# Editing a minibinder against UPF0125 protein plu3376

Target, UPF0125 protein plu3376: MSDINVEVVYALPDRQYLRTVKLAQGSTVEQAIVASGLLTLRNDIDLQKNKLGVYSRPVKLTDILEEGDRVEIYRPLLADPKEMRRKRAERAKNNAQ

Starting minibinder, 94 residues: SKMTKAELFRAILTVAERNAELDPNISPGMLMNVIQQAAEEALEKAPASEEALDALDDFFKEVGGEDYGPENQEGYDKEAMLKKMRELLAEAEQ

A model of the two together, with the target as the first chain:
């Protein structure tokens, strides 16, 4: 029982990528993502930009994983509520020209 | 023409329900991320009415987007998000 099994998930509106990886005990979030192969499969994942979680709890690349953990890779959002409201206000102002 | 509230929420809910069905273990955070992606995708294709945008903003505020904090996490979860979205869609389609 020196190895752990973890999952790595990356979800899009039309597609989910879910990988199970076997890692040594003490492995990090970054090691799981690299081992999953998702970085080679998707060129839109950037570990310096994408936020990460373990079942909705924010994590860092250096955080240690445990048996059964699921690493979540979140897509950067361009239209969060504040941005949508700001863009709507800008659009209304521009339409007044 | 602009998307109505019903059109916007139907597009988003379709994506959200499909993702929750495909992955029953999807976390609230991942589901919220997918919901936000679906909204972004829909709004990129067409503008939405002011009513639709207001309702979407209210939805995100209610289910804990930026207002979702450690002490508020127990009040909302994956099923609550889906239930609220279904309620909003049903109201819009009346």
């Amino acid at each position: 029982m020196s190895d752990i099994n973890v999952e790595v998930v990356y979800a899009l509106p039309d597609r989910q990528y879910l990988r199970t990886v076997k890692l040594a005990q003490g492995s990090t979030v970054e090691q799981a993502i690299v081992a999953s192969g998702l970085l080679t499969l998707r060129n839109d994942i950037d570990l310096q930009k994408n936020k990460l979680g373990v079942y909705s709890r924010p994590v860092k690349l250096t955080d240690i994983l445990e048996e059964g953990d699921r690493v979540e890779i979140y897509r950067p959002l361009l239209a969060d509520p504040k941005e949508m409201r700001r863009k709507r206000a800008e659009r209304a102002k521009n339409n007044a020209q | 023409s602009k998307m109505t509230k019903a059109e916007l929420f139907r597009a988003i809910l379709t994506v959200a329900e499909r993702n929750a069905e495909l992955d029953p273990n999807i976390s609230p955070g991942m589901l919220m991320n997918v919901i936000q992606q679906a909204a972004e995708e829909a709004l990129e294709k067409a503008p939405a009415s002011e009513e639709a945008l207001d309702a979407l903003d209210d939805f995100f505020k209610e289910v804990g987007g930026e207002d979702y904090g450690p002490e508020n996490q127990e009040g909302y979860d994956k099923e609550a998000m889906l239930k609220k979205m279904r309620e909003l869609l049903a109201e819009a389609e009346q």

The site spans the target's strands and loops around A11, P13, S56 and Y74, and continues to an arginine-rich helix carrying M84 and R88. The binder's first helix meets target P13 and Q16, its second runs from target S56 past Y74 to A79, and its third faces the target helix.

All structures here are computed, and each effect on binding comes from a calculation rather than an experiment. Each step edits the binder and is compared with the working design, the best one so far.

## Step 1: G29->A, M30->Q, D54->E

Predicted binding is essentially unchanged, and the edits are not kept. In helix 2, A29 retains glycine's backbone hydrogen bond to target S56 and adds packing against S56 and Y74. Q30 gives up methionine's contact with target Y74 but hydrogen-bonds to the I73 backbone. In helix 3, E54 loses the salt bridge to target R88. Gains and losses may cancel.

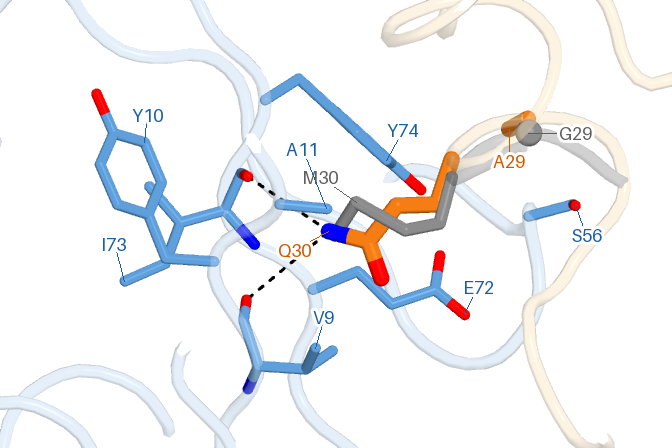
M30->Q and G29->A near target V9, S56, I73 and Y74, with old side chains gray, new ones orange and target residues blue. In every panel, a dashed line is a polar contact in that particular model; the description keeps to bonds found in a majority of the models.

## Step 2: N19->F, G29->A

This pair ranks better and becomes the working design. In helix 1, N19 hydrogen-bonds to target Q16 and the P13 backbone, whereas F19 lies against A11, L12, P13 and Q16. An aromatic ring plausibly suits this largely nonpolar patch. A29 again adds packing on target S56 and Y74, and binder D23 gains a hydrogen bond to target Q16. Neither edit is tested alone, so they share the credit.

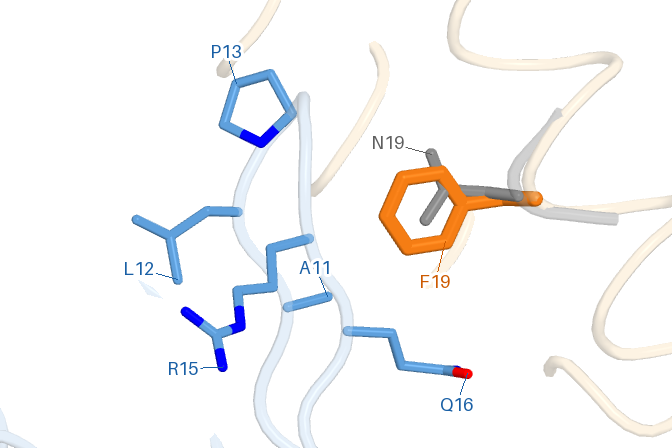
N19->F beside target A11, L12, P13 and Q16.

## Step 3: Q73->M

The calculation favors this edit, and it is carried forward. Q73, in a binder loop, packs against target S56, while M73 only grazes it. Neighboring binder E74 gains contact with target R57. The loop may settle differently, but the contacts at position 73 do not explain the gain.

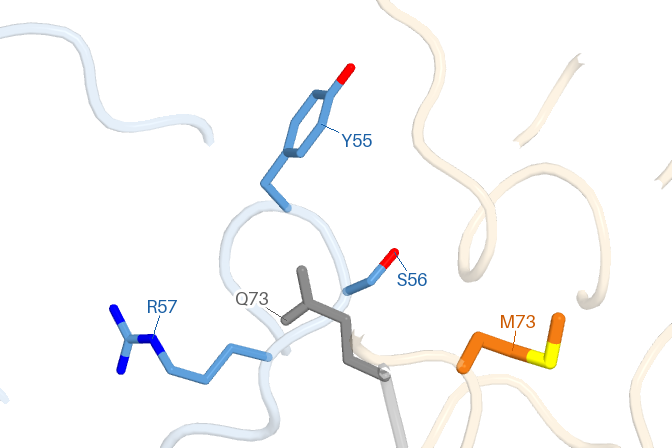
Q73->M near target Y55, S56 and R57.

## Step 4: S1->Q, F19->Y, P28->S

The variant ranks about level, so the working design stands. Y19 preserves most of the ring's packing and adds hydrogen bonds to the target backbone at L12, R15 and Q16. S28 hydrogen-bonds to target S56, which proline scarcely reaches, and position 1 has no steady contact either way. The added bonds may merely replace bonds to water.

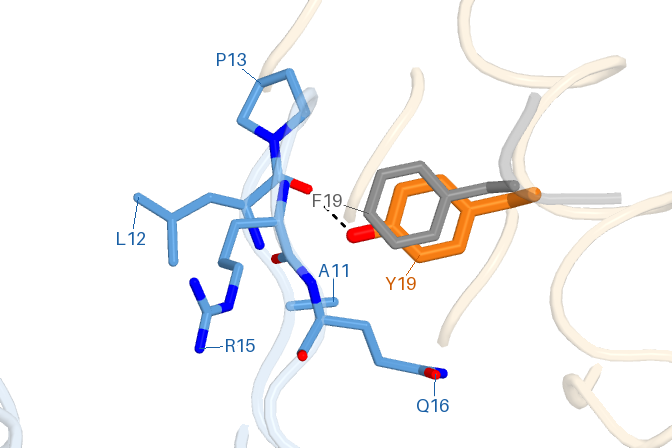
F19->Y beside target L12, P13, R15 and Q16.

## Step 5: D23->N, N25->D

Predicted binding is reduced, and both loop edits are dropped. N23 keeps aspartate's contacts with target Q16 but cannot form its salt bridge to R70. D25, like the asparagine it replaces, only brushes target Y55 and R70. Moving the negative charge along the loop apparently fails to replace the lost pairing.

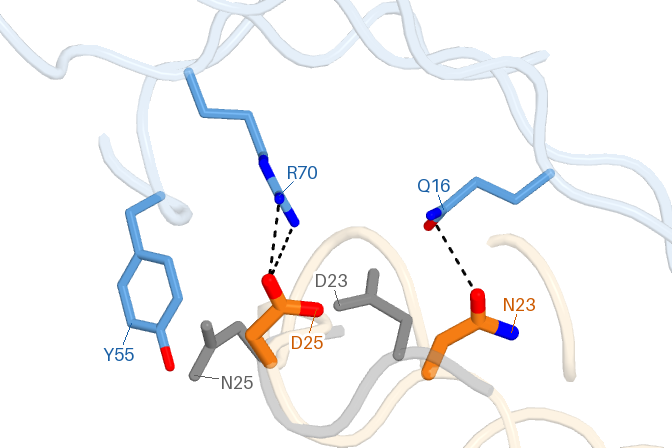
D23->N and N25->D near target Q16, Y55 and R70.

## Step 6: A29->P, L56->F

These edits come out behind in the prediction and are discarded. P29 still packs on target S56 and Y74, but proline has no amide hydrogen, and the backbone bond to S56 disappears. Binder S27 also loses its bond to that serine. In helix 3, F56 adds target P81 to leucine's contact with M84. The lost hydrogen bonds may outweigh this extra packing.

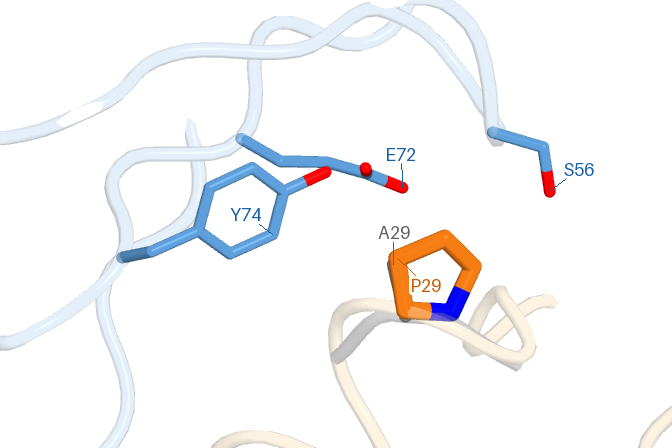
A29->P beside target S56, E72 and Y74.

## Step 7: V15->P, F19->E, D67->E

The combination is computed to be strongly unfavorable and is not kept. E19 barely reaches the target stretch from L12 to Q16 that phenylalanine covers, and its charge is a poor match for nonpolar surface. P15 retains valine's contact with target P13 but could distort helix 1. Position 67 has no steady contact before or after. Either of the first two edits could account for the drop.

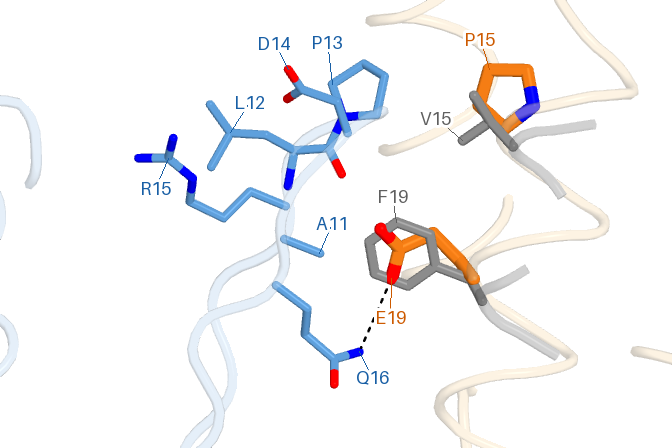
F19->E and V15->P near target A11, L12, P13 and Q16.

## Step 8: N33->L

This edit ranks far worse and is rejected. N33, in helix 2, rests on target Y74 and hydrogen-bonds to the R75 backbone. Leucine is similar in size, but its side chain cannot make that bond. The variant has no reliable predicted placement, so its contacts are unknown; the inference is that the amide helps position the helix.

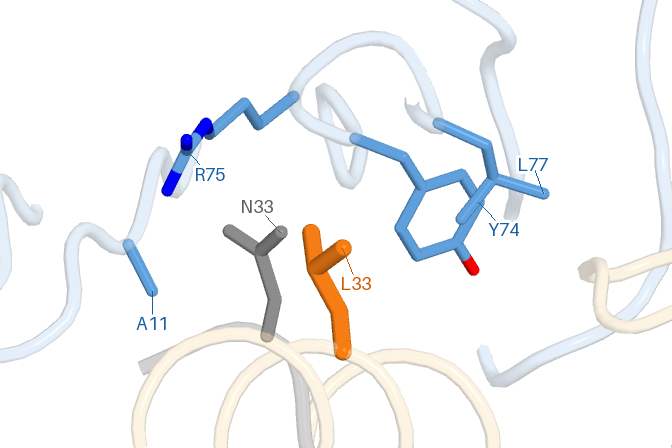
N33->L near target Y74, R75 and L77.

## Step 9: Q36->I

The calculation disfavors isoleucine, so Q36 stays. Both side chains pack from helix 2 onto target L77. Elsewhere, binder E40 gains a salt bridge to target R75, while binder P70 and E71 lose contacts with target Y74 and K51, respectively. The branched side chain may disturb the nearby loop, although its own contact offers no explanation.

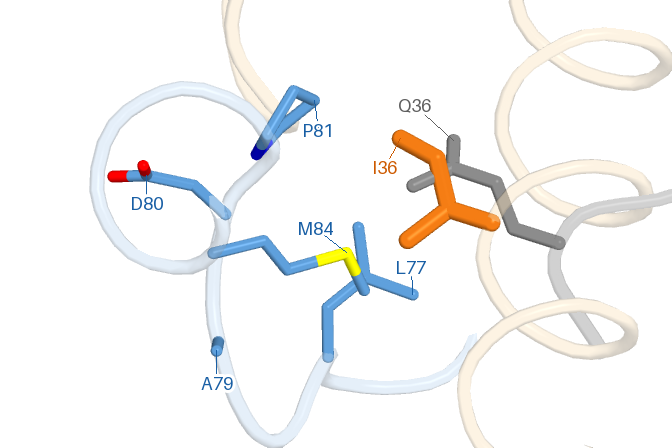
Q36->I near target L77, A79 and P81.

## Step 10: V15->I, S27->V, M30->W

Predicted binding is sharply reduced, and the working design is retained. Beforehand, V15 touches target P13, S27 hydrogen-bonds to target S56 and E72, and M30 fits against target V9, E72 and Y74. The variant cannot be placed with confidence. Valine lacks serine's hydroxyl and tryptophan may be too bulky, but their effects cannot be separated.

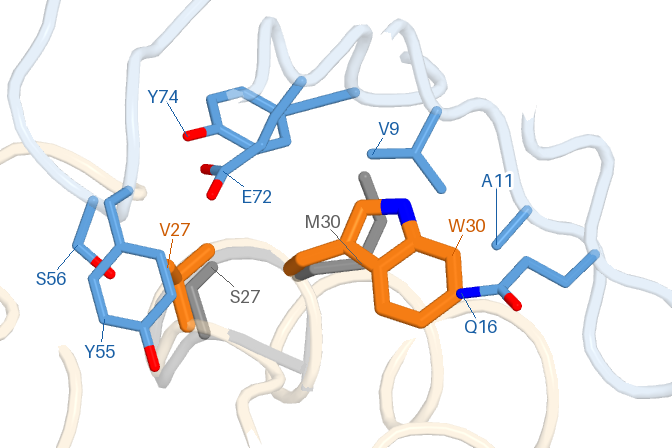
M30->W and S27->V, laid onto the earlier design's pose, near target V9, S56, E72 and Y74.

## Step 11: L53->E

Glutamate ranks worse and is not adopted. L53, in helix 3, has no steady target contact, whereas E53 forms a salt bridge with target R88. The new contact does not explain the result. An exposed salt bridge may be worth little, and leucine may help support the binder's own fold.

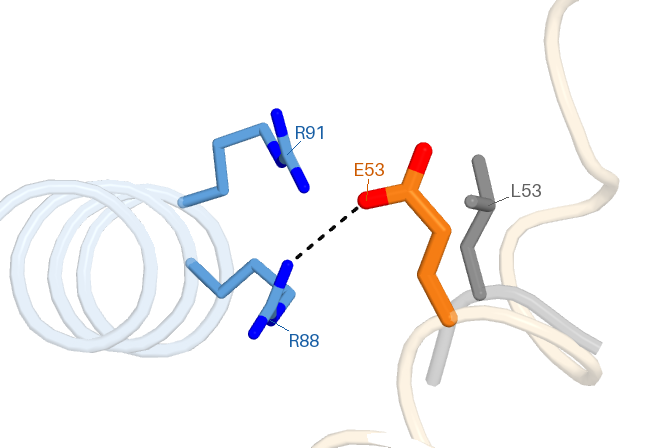
L53->E near target R88 and R91.

## Step 12: F19->V, N33->T, D58->M

The variant falls far behind in the prediction and is set aside. V19 only skims target P13, giving up the ring's broad coverage. T33 packs on target Y74 and R75 but loses the backbone hydrogen bond, and M58 loses the salt bridge to target R88. Binder Q37 also loses its bond to the target A11 backbone. Each edit removes an interaction, so none can be blamed alone.

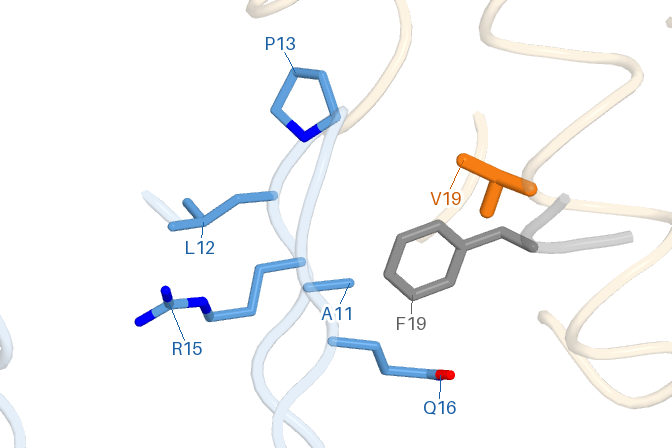
F19->V beside target A11, L12, P13 and Q16.

## Step 13: A39->G, L56->R, G69->L

Predicted binding is improved, and all three edits enter the working design. L69 gives a binder loop a nonpolar contact with target P81, where glycine has none. R56 gives up leucine's packing on target M84 and just grazes A79, while position 39 has no steady contact either way. Elsewhere, binder D54 pairs with target R88, and binder E50 reaches target R91. Better seating along the target helix is plausible, though no edit is isolated.

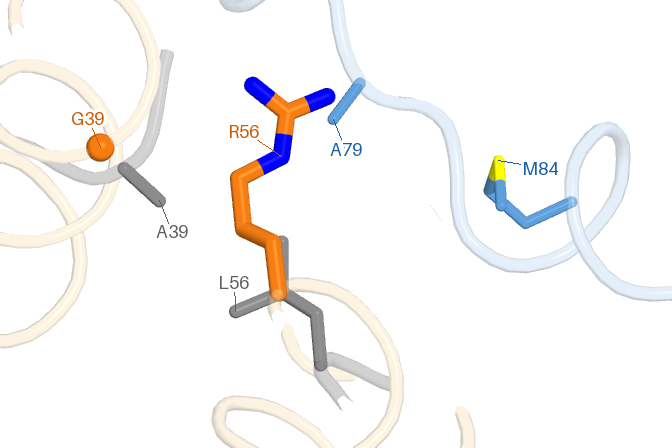
L56->R and A39->G near target A79 and M84.

## Step 14: E66->Q, M73->H

This pair is computed to be unfavorable and is dropped. In the binder's loop, E66 makes a salt bridge and a backbone hydrogen bond to target R85; neutral Q66 keeps neither. H73 engages target S56 more closely than methionine does, packing on it and bonding to its backbone. That apparently does not compensate, and step 3 likewise shows no benefit from closer contact here.

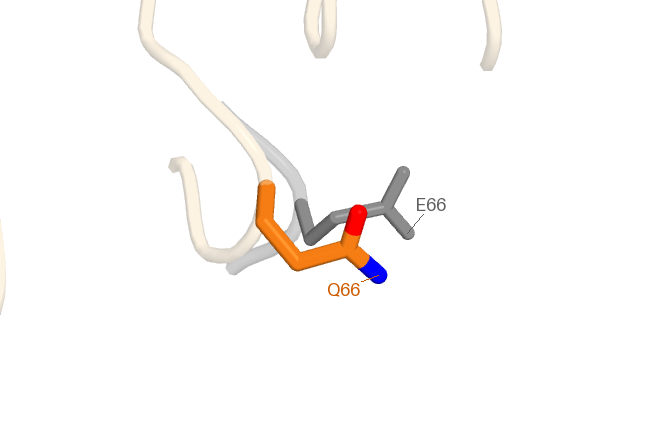
E66->Q, with the old binder laid onto the new pose and no target residue near enough to draw.

## Step 15: S27->I, M30->L, E74->S

The calculation strongly disfavors these edits, and none is kept. I27 packs on target Y55 and E72 but lacks serine's hydrogen bonds to S56 and E72. L30 retains target V9, A11 and Y74 while losing E72, and S74 largely withdraws from target R57. As in step 10, positions 27 and 30 change together, so the lost hydroxyl is a plausible but unproven cause.

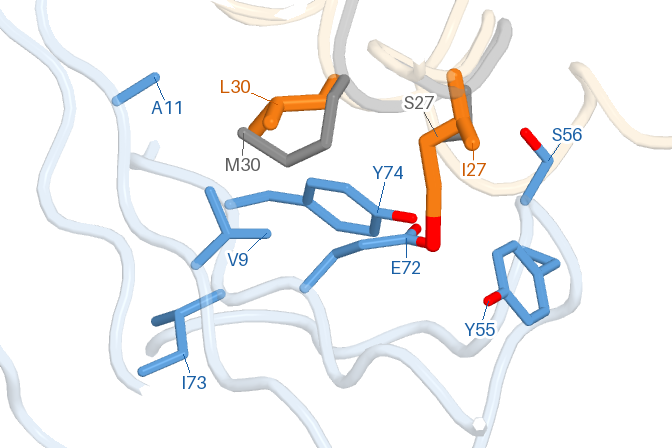
M30->L and S27->I near target V9, Y55, S56, E72 and Y74.

## Step 16: R18->E

Predicted binding is about the same, and R18 remains. Arginine reaches from helix 1 to hydrogen-bond with the target P13 backbone, while glutamate makes no steady contact. Tolerance of a charge reversal suggests that this bond contributes little.

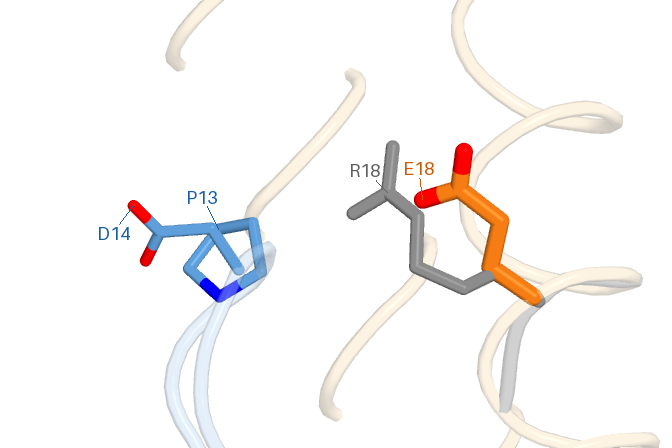
R18->E near target P13 and D14.

## Step 17: P70->A

Alanine ranks worse, so proline is retained. P70 packs from the binder's loop onto target Y74 and L77, whereas A70 merely brushes target P58. Binder L69 picks up contacts with target K51 and Y74, suggesting that the loop shifts. Proline probably supplies both nonpolar surface and a backbone shape that holds the loop in place.

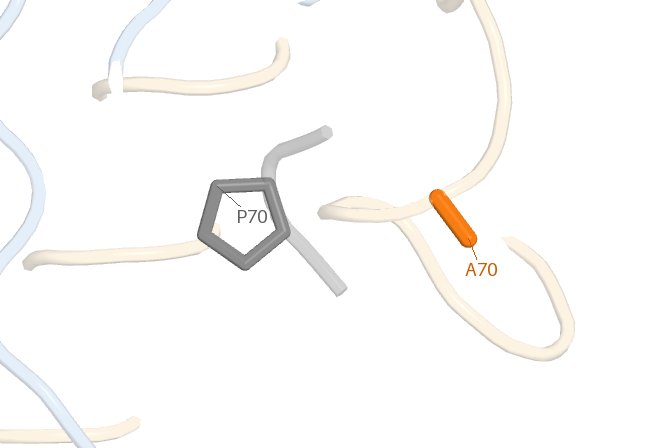
P70->A, with the old binder laid onto the new pose and no target residue within drawing range.

## Step 18: N33->L, Q37->R, R56->K

Predicted binding is greatly reduced, and the edits are discarded. L33 packs on target Y74 and R75 without asparagine's backbone bond. R37 trades glutamine's hydrogen bonds to target A11 and R75 for one to the P76 backbone, and brings positive charge close to R75. Position 56 stays marginal. Since N33->L is very unfavorable alone in step 8, the cost of R37 remains uncertain.

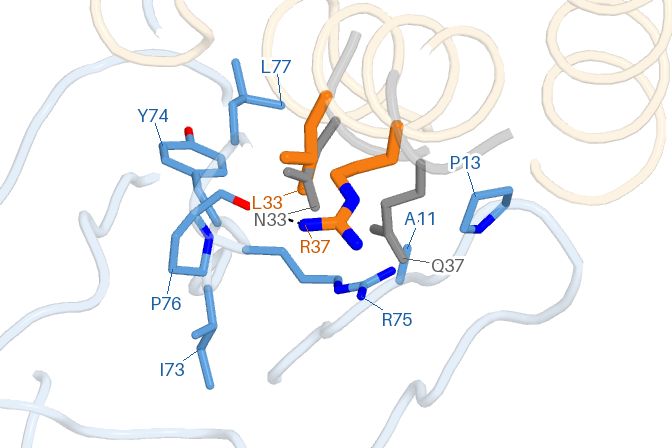
Q37->R and N33->L near target A11, P13, Y74 and R75.

## Step 19: M30->K, K61->E, P70->A

This set ranks far worse and is not kept. Its predicted placement is too uncertain to assign contacts. K30 would put a charge where methionine packs on target V9, A11, E72 and Y74, and A70 repeats the unfavorable edit of step 17. E61 could relieve lysine's repulsion with target R88, but any such benefit is hidden.

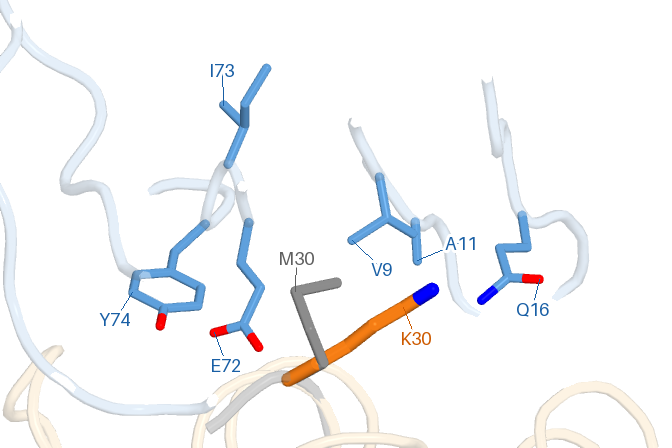
M30->K, laid onto the earlier design's pose, near target V9, A11, E72 and Y74.

## The final design and what the target wants

The best design overall comes from step 13 and carries N19->F, G29->A, A39->G, L56->R, G69->L and Q73->M. It ranks far better than the start, with a confidently predicted interface.

Final sequence: SKMTKAELFRAILTVAERFAELDPNISPAMLMNVIQQAGEEALEKAPASEEALDARDDFFKEVGGEDYLPENMEGYDKEAMLKKMRELLAEAEQ

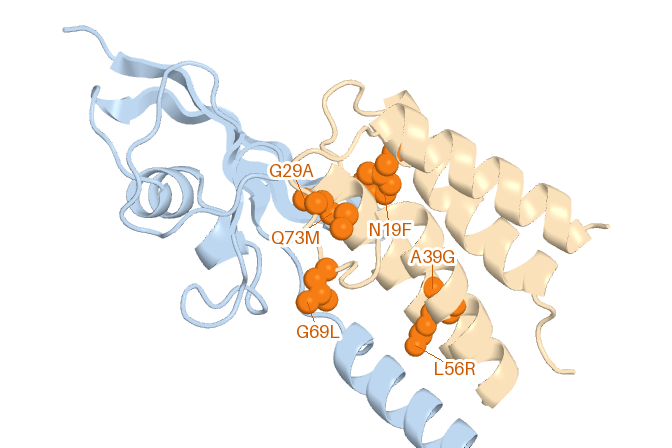
The whole final complex, with the target pale blue, the binder pale orange and side chains that differ from the start as orange spheres.

The predictions favor precise hydrogen bonding along the binder's second helix. The clearest case is N33, whose amide meets the target R75 backbone. More tentatively, they favor binder Q37 against target A11 and R75, and binder S27 and A29 against target S56. Binder position 30 suits a flexible, uncharged side chain such as methionine, and glutamine is preferred to isoleucine at 36.

Around this center, the favored designs place an aromatic ring at binder position 19 over target A11 and P13, binder P70 against target Y74 and L77, and binder L69 on target P81. Methionine is favored at binder position 73, for unclear reasons. Acidic binder residues meet the target's arginines: D23 pairs with R70, E66 with R85, and D54 and D58 with R88.

The calculations argue against nonpolar replacements at binder position 33 and, from combined edits only, against removing the hydroxyl at 27, placing proline at 15 or 29, or using a small or acidic residue at 19. They also discourage an extra acid at 53, even though it forms a salt bridge.